Client: Which surface of the target, corrinoid adenosyltransferase, does this minibinder cover?

The target sequence is: MVKLTKIYTRGGDKGETSLGDGSRKPKHDLRVAAYGSVDETNAVIGLARLHSEGDTDDMLARIQNDLFDLGADLCCPGDGTEEGQALRIVDAQVDRLEAEIDAMNDQLDALTSFILPGGSAAAAHLHLGRTVSRRAERLICELASLEPVNPVALRYINRLSDHLFQLSRLLNDGGKTDVLWTPGANR

The starting binder is: SRIEELQARLADMQSEVFDVLDDVEWLEDRAGGPSKESRRAYRRVEDLIVAAWDIIEELQELEAQ

Here is the predicted structure of the unmutated complex.
């Protein structure tokens, strides 16, 4: 884990940050914003882990480590086709998310309505993580329209929001304690 | 079965609502506010909501049998 008190410098005080390839860009840079939203997603998962245990907690720990890899990937401009020492998120990490989604699907009750965010404490945090990860995805997509981005990173963040939705349902007793939308109930 | 078909449609529709709402946020961020494109995307969400409501009612009727 990186110690935050060692990360920022006086350069950051002028609205600049140090990217992993040694370049510096203005603080409003879309790459910095995308990195920050991935970090926020990871922090929300950390909150969910306060209320998780066993295999679920191990799964979230692996995802937190992946998200740090993803953040490191974003700090180094490039689409992953270059030779070098930049840490790049890889297909195996996405494949694991997909396999986990499939395994969870087998344990979930079928929907009888739309799901509202909530339920158990862990599920509520995971629903927040889902929405924050989708914001991260939008920022990464916008970045990719302007600069080289590793396309595997895009697939990872896209799959992650689905993963967090399914896991939130799993932690609502396989869907039995999901908070369900009752259309128009209070009109 | 009919129940299983309707349940599968609900799952797909909830995912689609998320995707369309992301499109709205993207469009409005780029436009600096509401636009023709973002209003069209909101109408699509409305259509999905109405369709989901119909499906939920049919499921309730089938389960009451």
């Amino acid at each position: 884990m990186v110690k935050l008190t060692k990360i920022y410098t006086r350069g950051g005080d002028k609205g600049e940050t140090s990217l992993g390839d040694g370049s510096r860009k203005p603080k409003h840079d879309l790459r910095v914003a995308a990195y920050g939203s991935v970090d926020e997603t990871n922090a929300v998962i950390g909150l969910a882990r306060l209320h998780s245990e066993g295999d679920t907690d191990d799964m979230l720990a692996r995802i937190q480590n992946d998200l740090f890899d993803l953040g490191a990937d974003l700090c180094c401009p490039g689409d992953g086709t270059e030779e070098g020492q930049a840490l790049r998120i890889v297909d195996a990490q996405v494949d694991r998310l997909e396999a986990e989604i499939d395994a969870m699907n087998d344990q979930l009750d079928a929907l009888t309505s739309f799901i509202l965010p909530g339920g158990s404490a862990a599920a509520a945090h995971l629903h927040l993580g889902r929405t924050v990860s989708r914001r991260a995805e939008r920022l990464i997509c916008e970045l990719a329209s302007l600069e080289p981005v590793n396309p595997v990173a895009l697939r990872y963040i896209n799959r992650l929001s689905d993963h967090l939705f399914q896991l939130s349902r799993l932690l609502n007793d396989g869907g039995k304690t999901d908070v369900l939308w009752t259309p128009g109930a209070n009109r | 079965s009919r129940i299983e078909e309707l349940q599968a449609r609900l799952a797909d529709m909830q995912s689609e609502v998320f995707d369309v709402l992301d499109d709205v946020e993207w469009l409005e961020d780029r436009a600096g506010g509401p636009s023709k494109e973002s209003r069209r995307a909101y109408r699509r969400v409305e259509d999905l909501i109405v369709a989901a409501w119909d499906i939920i009612e049919e499921l309730q009727e089938l389960e009451a049998q």

Consultant: It covers a helical face bearing R130, R134, R138 and F165, the loop from A110 to I115, and a stretch around W181 and P183. The binder's first helix spans the loop and helical face, while its second meets the loop and W181 region. All structures and outcomes here are computed, and none is measured.

Client: The starting design is our incumbent, the best so far. What happens with F18E, D22A and L59I?

Consultant: That step is predicted to impair binding. In the incumbent, F18 lies against target R130 and F165, D22 forms salt bridges with R134 and R138, and L59 only grazes the loop. The variant has no reliable pose, but losing both an aromatic contact and those charge pairs is a plausible cause.

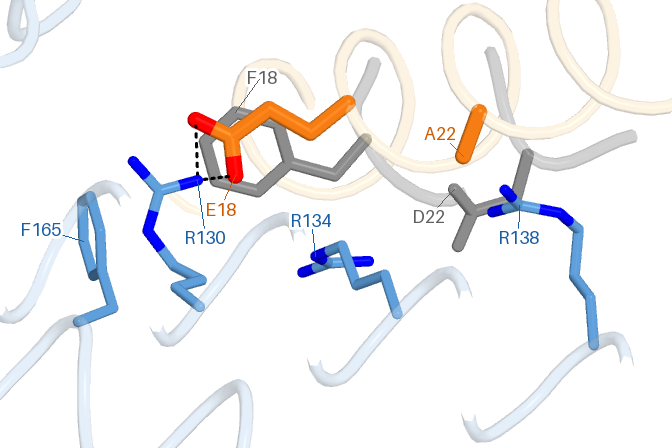
F18E and D22A near target R130, R134, R138 and F165, with old side chains gray, new ones orange and target residues blue. In every panel, a dashed line is a polar contact in that particular model; a bond that most other predictions lack is treated as absent in the text.

Client: What about L10E with F18Y?

Consultant: By the model, this variant is far less likely to bind, and it cannot be placed confidently. Binder L10 rests on target L111, T112 and F114, a largely nonpolar site where a carboxylate would probably be costly. Tyrosine adds a hydroxyl at 18, whose separate effect is unknown.

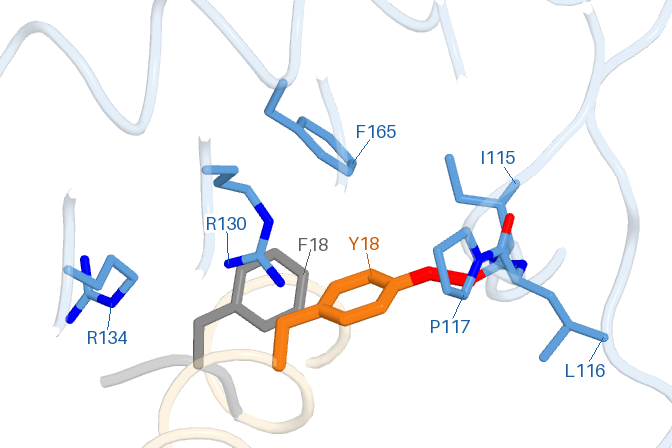
F18Y near target I115, R130, R134 and F165.

Client: And L10F, F18Y, D22E and E25Y?

Consultant: These are predicted to be highly damaging, with no dependable pose. Phenylalanine may be too bulky for the loop site, glutamate lengthens the acid facing target R134 and R138, and E25Y removes a salt bridge to R138. Any of the mutations could be responsible.

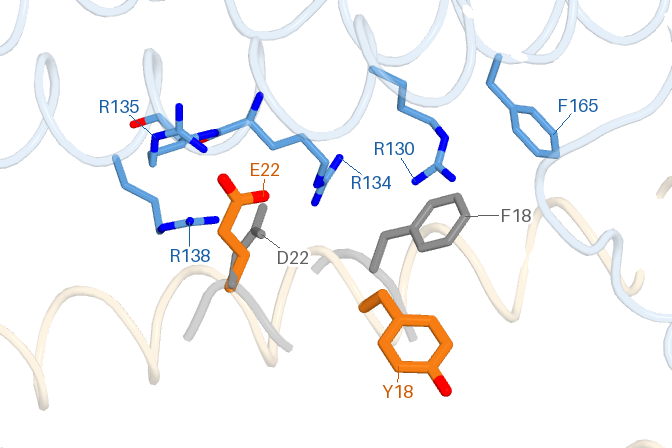
F18Y and D22E laid onto the incumbent's pose, near target R130, R134, R138 and F165.

Client: How do Q14Y, V17E, D22S and E25D fare?

Consultant: The step is computed to be strongly unfavorable, and the pose is uncertain. Binder Q14 hydrogen-bonds to the backbone of target I115, which tyrosine is unlikely to reproduce. V17E puts charge where valine meets F114, while D22S removes one acid facing the arginines and E25D shortens another.

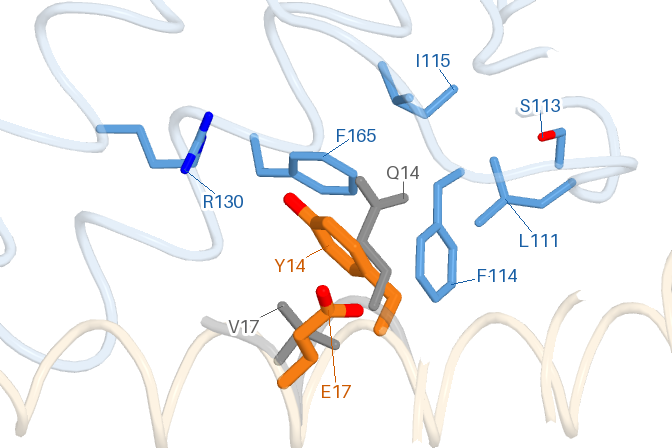
Q14Y and V17E laid onto the incumbent's pose, near target F114, I115 and F165.

Client: What do E25I and W26R do?

Consultant: They are predicted to impair binding severely, leaving no trustworthy pose. Binder E25 pairs with target R138, and W26 lies against R138 and E142. Removing an acid and adding a base beside that arginine may make the neighborhood too positive.

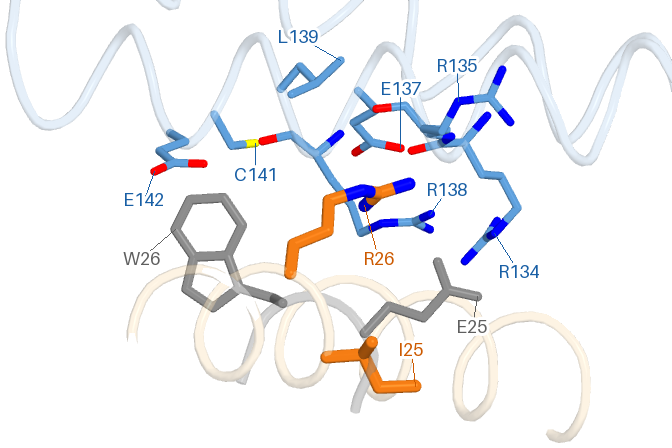
E25I and W26R laid onto the incumbent's pose, near target R138, C141 and E142.

Client: What about A11Y, F18L and I49V?

Consultant: The set is predicted to be tolerated, with about the same outcome, so the incumbent stays. L18 keeps the contacts with target R130 and F165, suggesting that a ring is not essential. Y11 reaches L111, F165 and Q166, and binder D22 gains a salt bridge to R130, but the smaller V49 loses F114. Gains and losses may cancel.

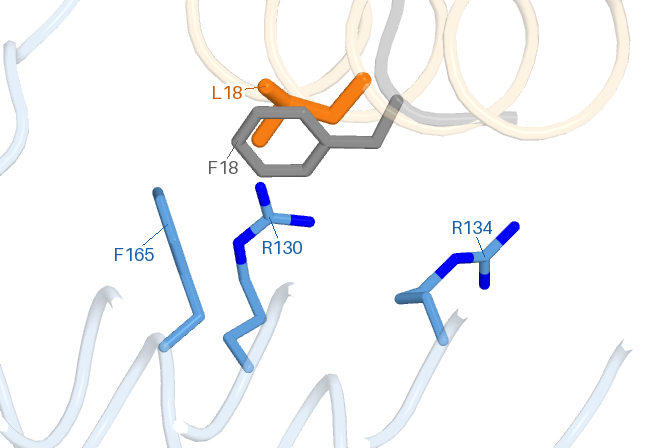
F18L beside target R130, R134 and F165.

Client: And V17A, F18D and D22F?

Consultant: This variant is less likely to bind, by the model, and has no firm placement. Alanine offers target F114 less surface than valine does. The other mutations exchange the roles of 18 and 22, probably putting charge beside F165 and a ring where R134 and R138 need an acid.

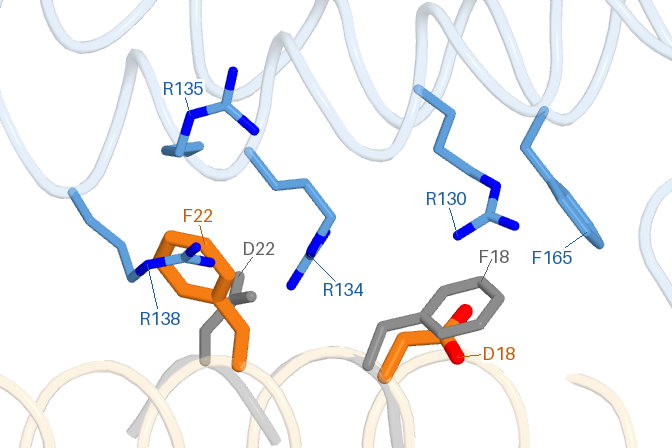
F18D and D22F laid onto the incumbent's pose, near target R130, R134, R138 and F165.

Client: What comes of D29R, W53A and I56V?

Consultant: They are predicted to improve binding, and this becomes the incumbent. D29 has no steady partner, whereas R29 forms a salt bridge with target E142. On the second helix, A53 keeps P183 but gives up R187, and V56 keeps S113 and P183 but gives up W181. Binder F18 also gains R134, as W26 leaves R138. The new charge pair or a closer fit of smaller side chains could explain the gain.

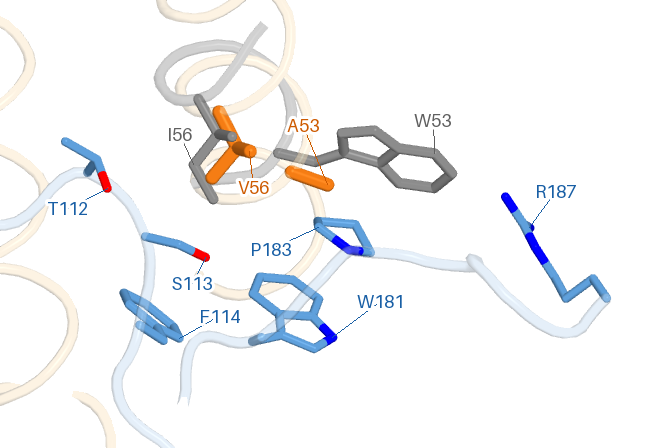
W53A and I56V near target S113, W181, P183 and R187.

Client: From there, what about M13L, W26M, Y42A and E63M?

Consultant: This step is predicted to be advantageous, and all its mutations carry into the new incumbent. L13 keeps the contact with target F114. The flexible M26 lies on R138, where tryptophan meets C141 and E142, and M63 settles against T112, which glutamate hardly reaches. Binder Q7 gains a hydrogen bond to the L111 backbone, while position 42 has no steady contact either way. A better hold on the loop may contribute.

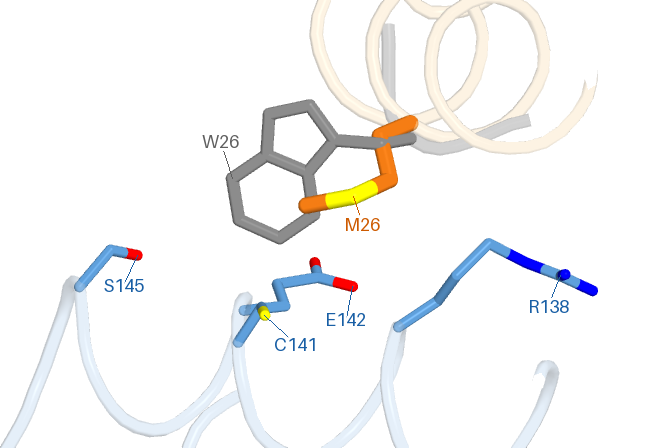
W26M near target R138, C141 and E142.

Client: How about L10I, L13M and D22K?

Consultant: The computed result is very unfavorable, without a credible pose. Lysine replaces the acid paired with target R134 and R138, so repulsion is likely. Isoleucine's branching may also spoil the fit of position 10 along L111 to F114. L13M simply restores the starting residue.

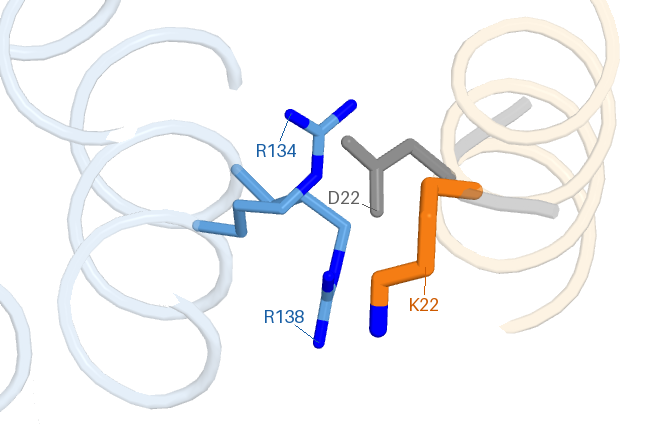
D22K laid onto the incumbent's pose, beside target R134 and R138.

Client: And R29D with I49H?

Consultant: Predicted binding is essentially unchanged, and the incumbent stands. D29 forfeits the salt bridge to target E142. H49 touches both F114 and W181, where isoleucine in this incumbent reaches only W181. The effects may offset each other, or both may be small.

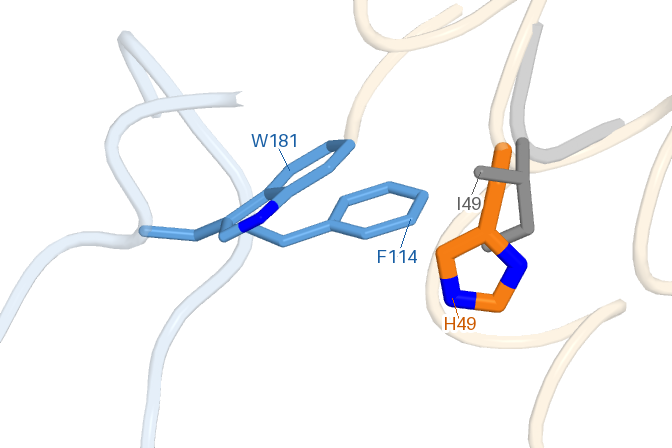
I49H beside target F114 and W181.

Client: What do D19N and V56A do?

Consultant: The pair is predicted to be damaging. Neutral N19 makes a hydrogen bond to target R134 in place of a salt bridge, and A56 keeps S113 but loses P183. Binder Q7 also loses its bond to the L111 backbone, and Q14 its packing on I115, suggesting a looser seat on the loop.

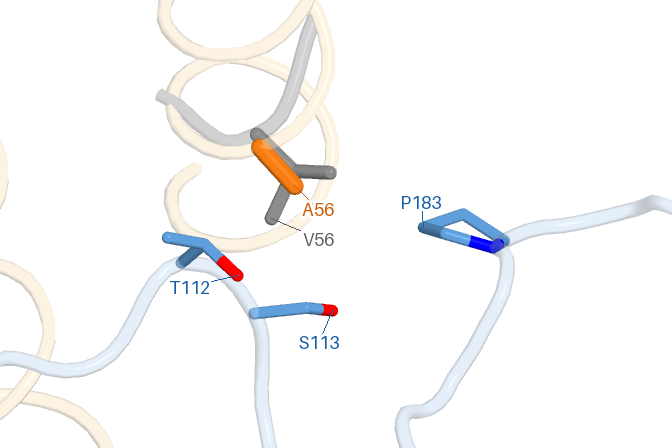
V56A near target T112, S113 and P183.

Client: What about S15M with I49H?

Consultant: By the model, this design is more likely to bind, so it takes over as incumbent. M15 lays a nonpolar chain on target F165, where serine makes no steady contact, and the H49 ring again meets F114 and W181. That added packing seems to outweigh the loss of the salt bridge from binder E25 to R138. Neither mutation appears alone, so the credit is shared.

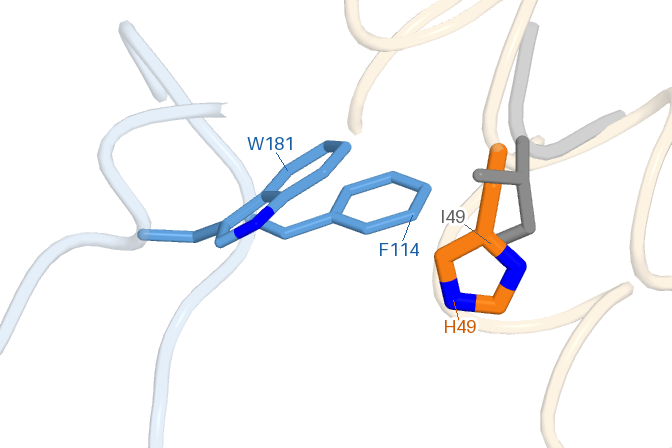
I49H with target F114 and W181.

Client: And H49N with A52Q?

Consultant: Together they are predicted to impair binding greatly. N49 keeps target W181 but loses F114, while Q52 brings a longer, polar chain against both rings, where alanine touches only F114. Binder Q7 loses its bond to L111, Q14 its packing on I115, and A53 its contact with P183. Glutamine may be wedging the surfaces apart, though the lost histidine could matter too.

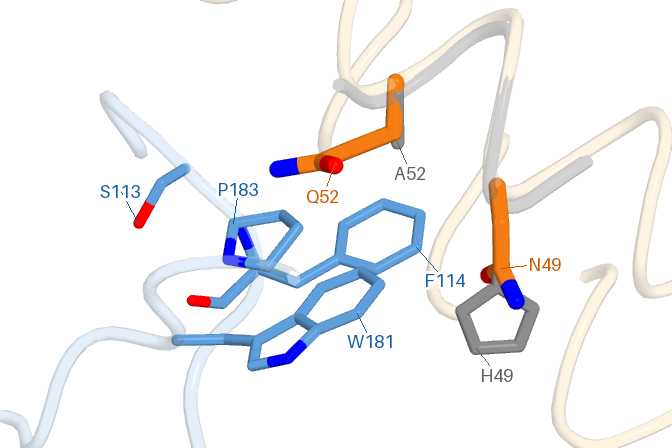
H49N and A52Q near target S113, F114, W181 and P183.

Client: How do L10F, L13M, Q14F and R29L fare?

Consultant: They are predicted to be severely damaging, and no pose is convincing. Rings at 10 and 14 may crowd the target loop around F114, and a phenylalanine side chain cannot hydrogen-bond to I115. R29L also removes the charge that pairs with E142.

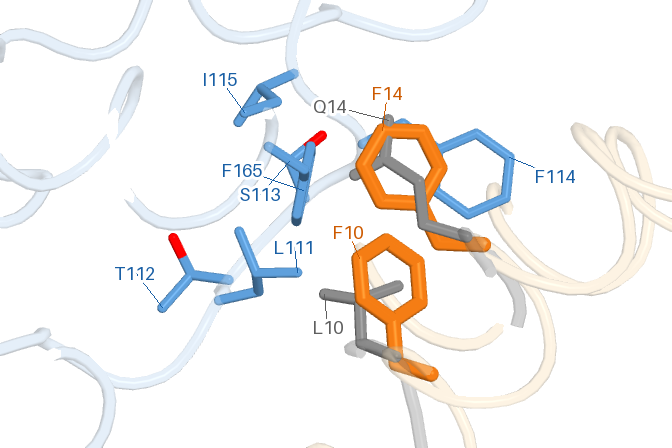
L10F and Q14F near target L111, F114, I115 and F165.

Client: What about F18Y, D22Y, R29N and L48V?

Consultant: The variant is much less likely to bind, by the model, and its placement is unresolved. Binder D22 and R29 both lose their charges, and with them the means to pair with target R134, R138 and E142. Y18 may fit poorly among R130, R134 and F165, while L48 has no steady contact to lose.

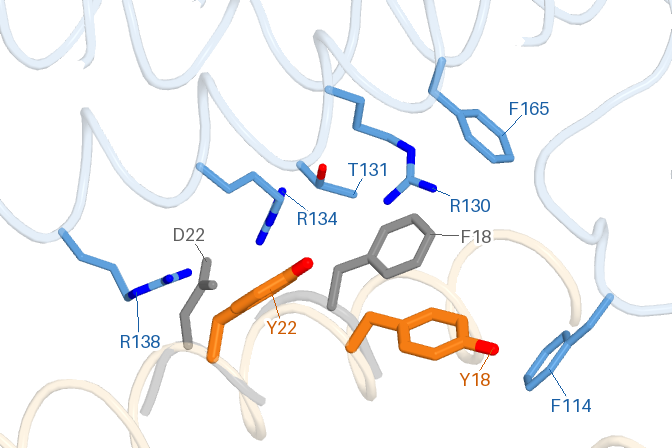
F18Y and D22Y laid onto the incumbent's pose, near target R130, R134, R138 and F165.

Client: And E25G with V56A?

Consultant: This step is computed to be unfavorable. Glycine gives up the packing of E25 on target R138 and may weaken the helix. A56 again loses P183, and the same Q7 and Q14 loop contacts vanish as in the other V56A step. That repetition suggests valine helps seat the binder, though V56A never appears alone.

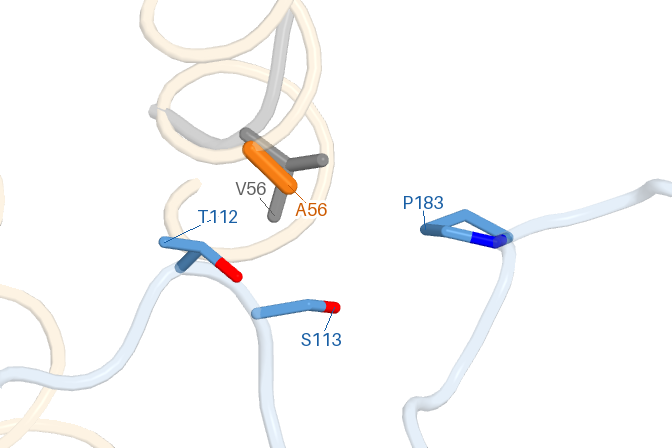
V56A beside target T112, S113 and P183.

Client: Which design is best overall?

Consultant: The last incumbent, carrying M13L, S15M, W26M, D29R, Y42A, I49H, W53A, I56V and E63M. It has a confidently modelled interface and is predicted to bind far better than the start.

Its sequence is: SRIEELQARLADLQMEVFDVLDDVEMLERRAGGPSKESRRAARRVEDLHVAAADIVEELQELMAQ

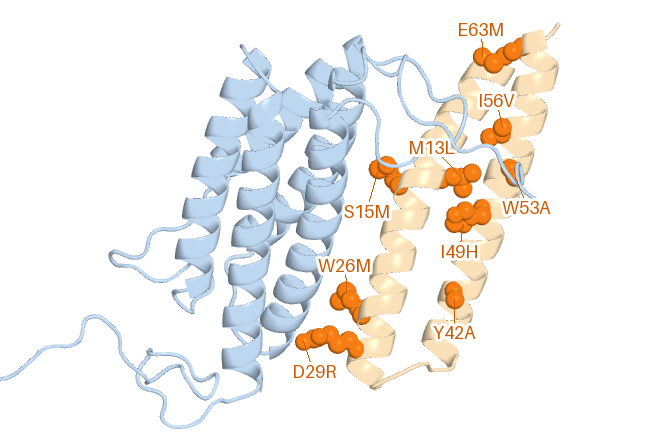
The whole final complex, with the target pale blue, the binder pale orange and side chains that differ from the start as orange spheres.

Client: So what does this target want from a binder?

Consultant: The predictions favor nonpolar cover for target F114 from binder L10, L13, V17 and a small A52, with Q7 and Q14 hydrogen-bonding to the loop backbone. They favor hydrophobic side chains at 15 and 18 against F165, histidine at 49 against F114 and W181, and compact A53 and V56 on P183. The best design also sets methionines on R138 and T112.

On the charged face, they favor aspartates at 19 and 22 for R134 and R138, and arginine at 29 for E142, although that pair appears less critical. Every variant replacing L10, Q14, V17 or D22 is predicted to bind worse, as are those with a charge or tyrosine at 18, alanine at 56, or N49 with Q52. Those are the changes to avoid, bearing in mind that each comes with other mutations.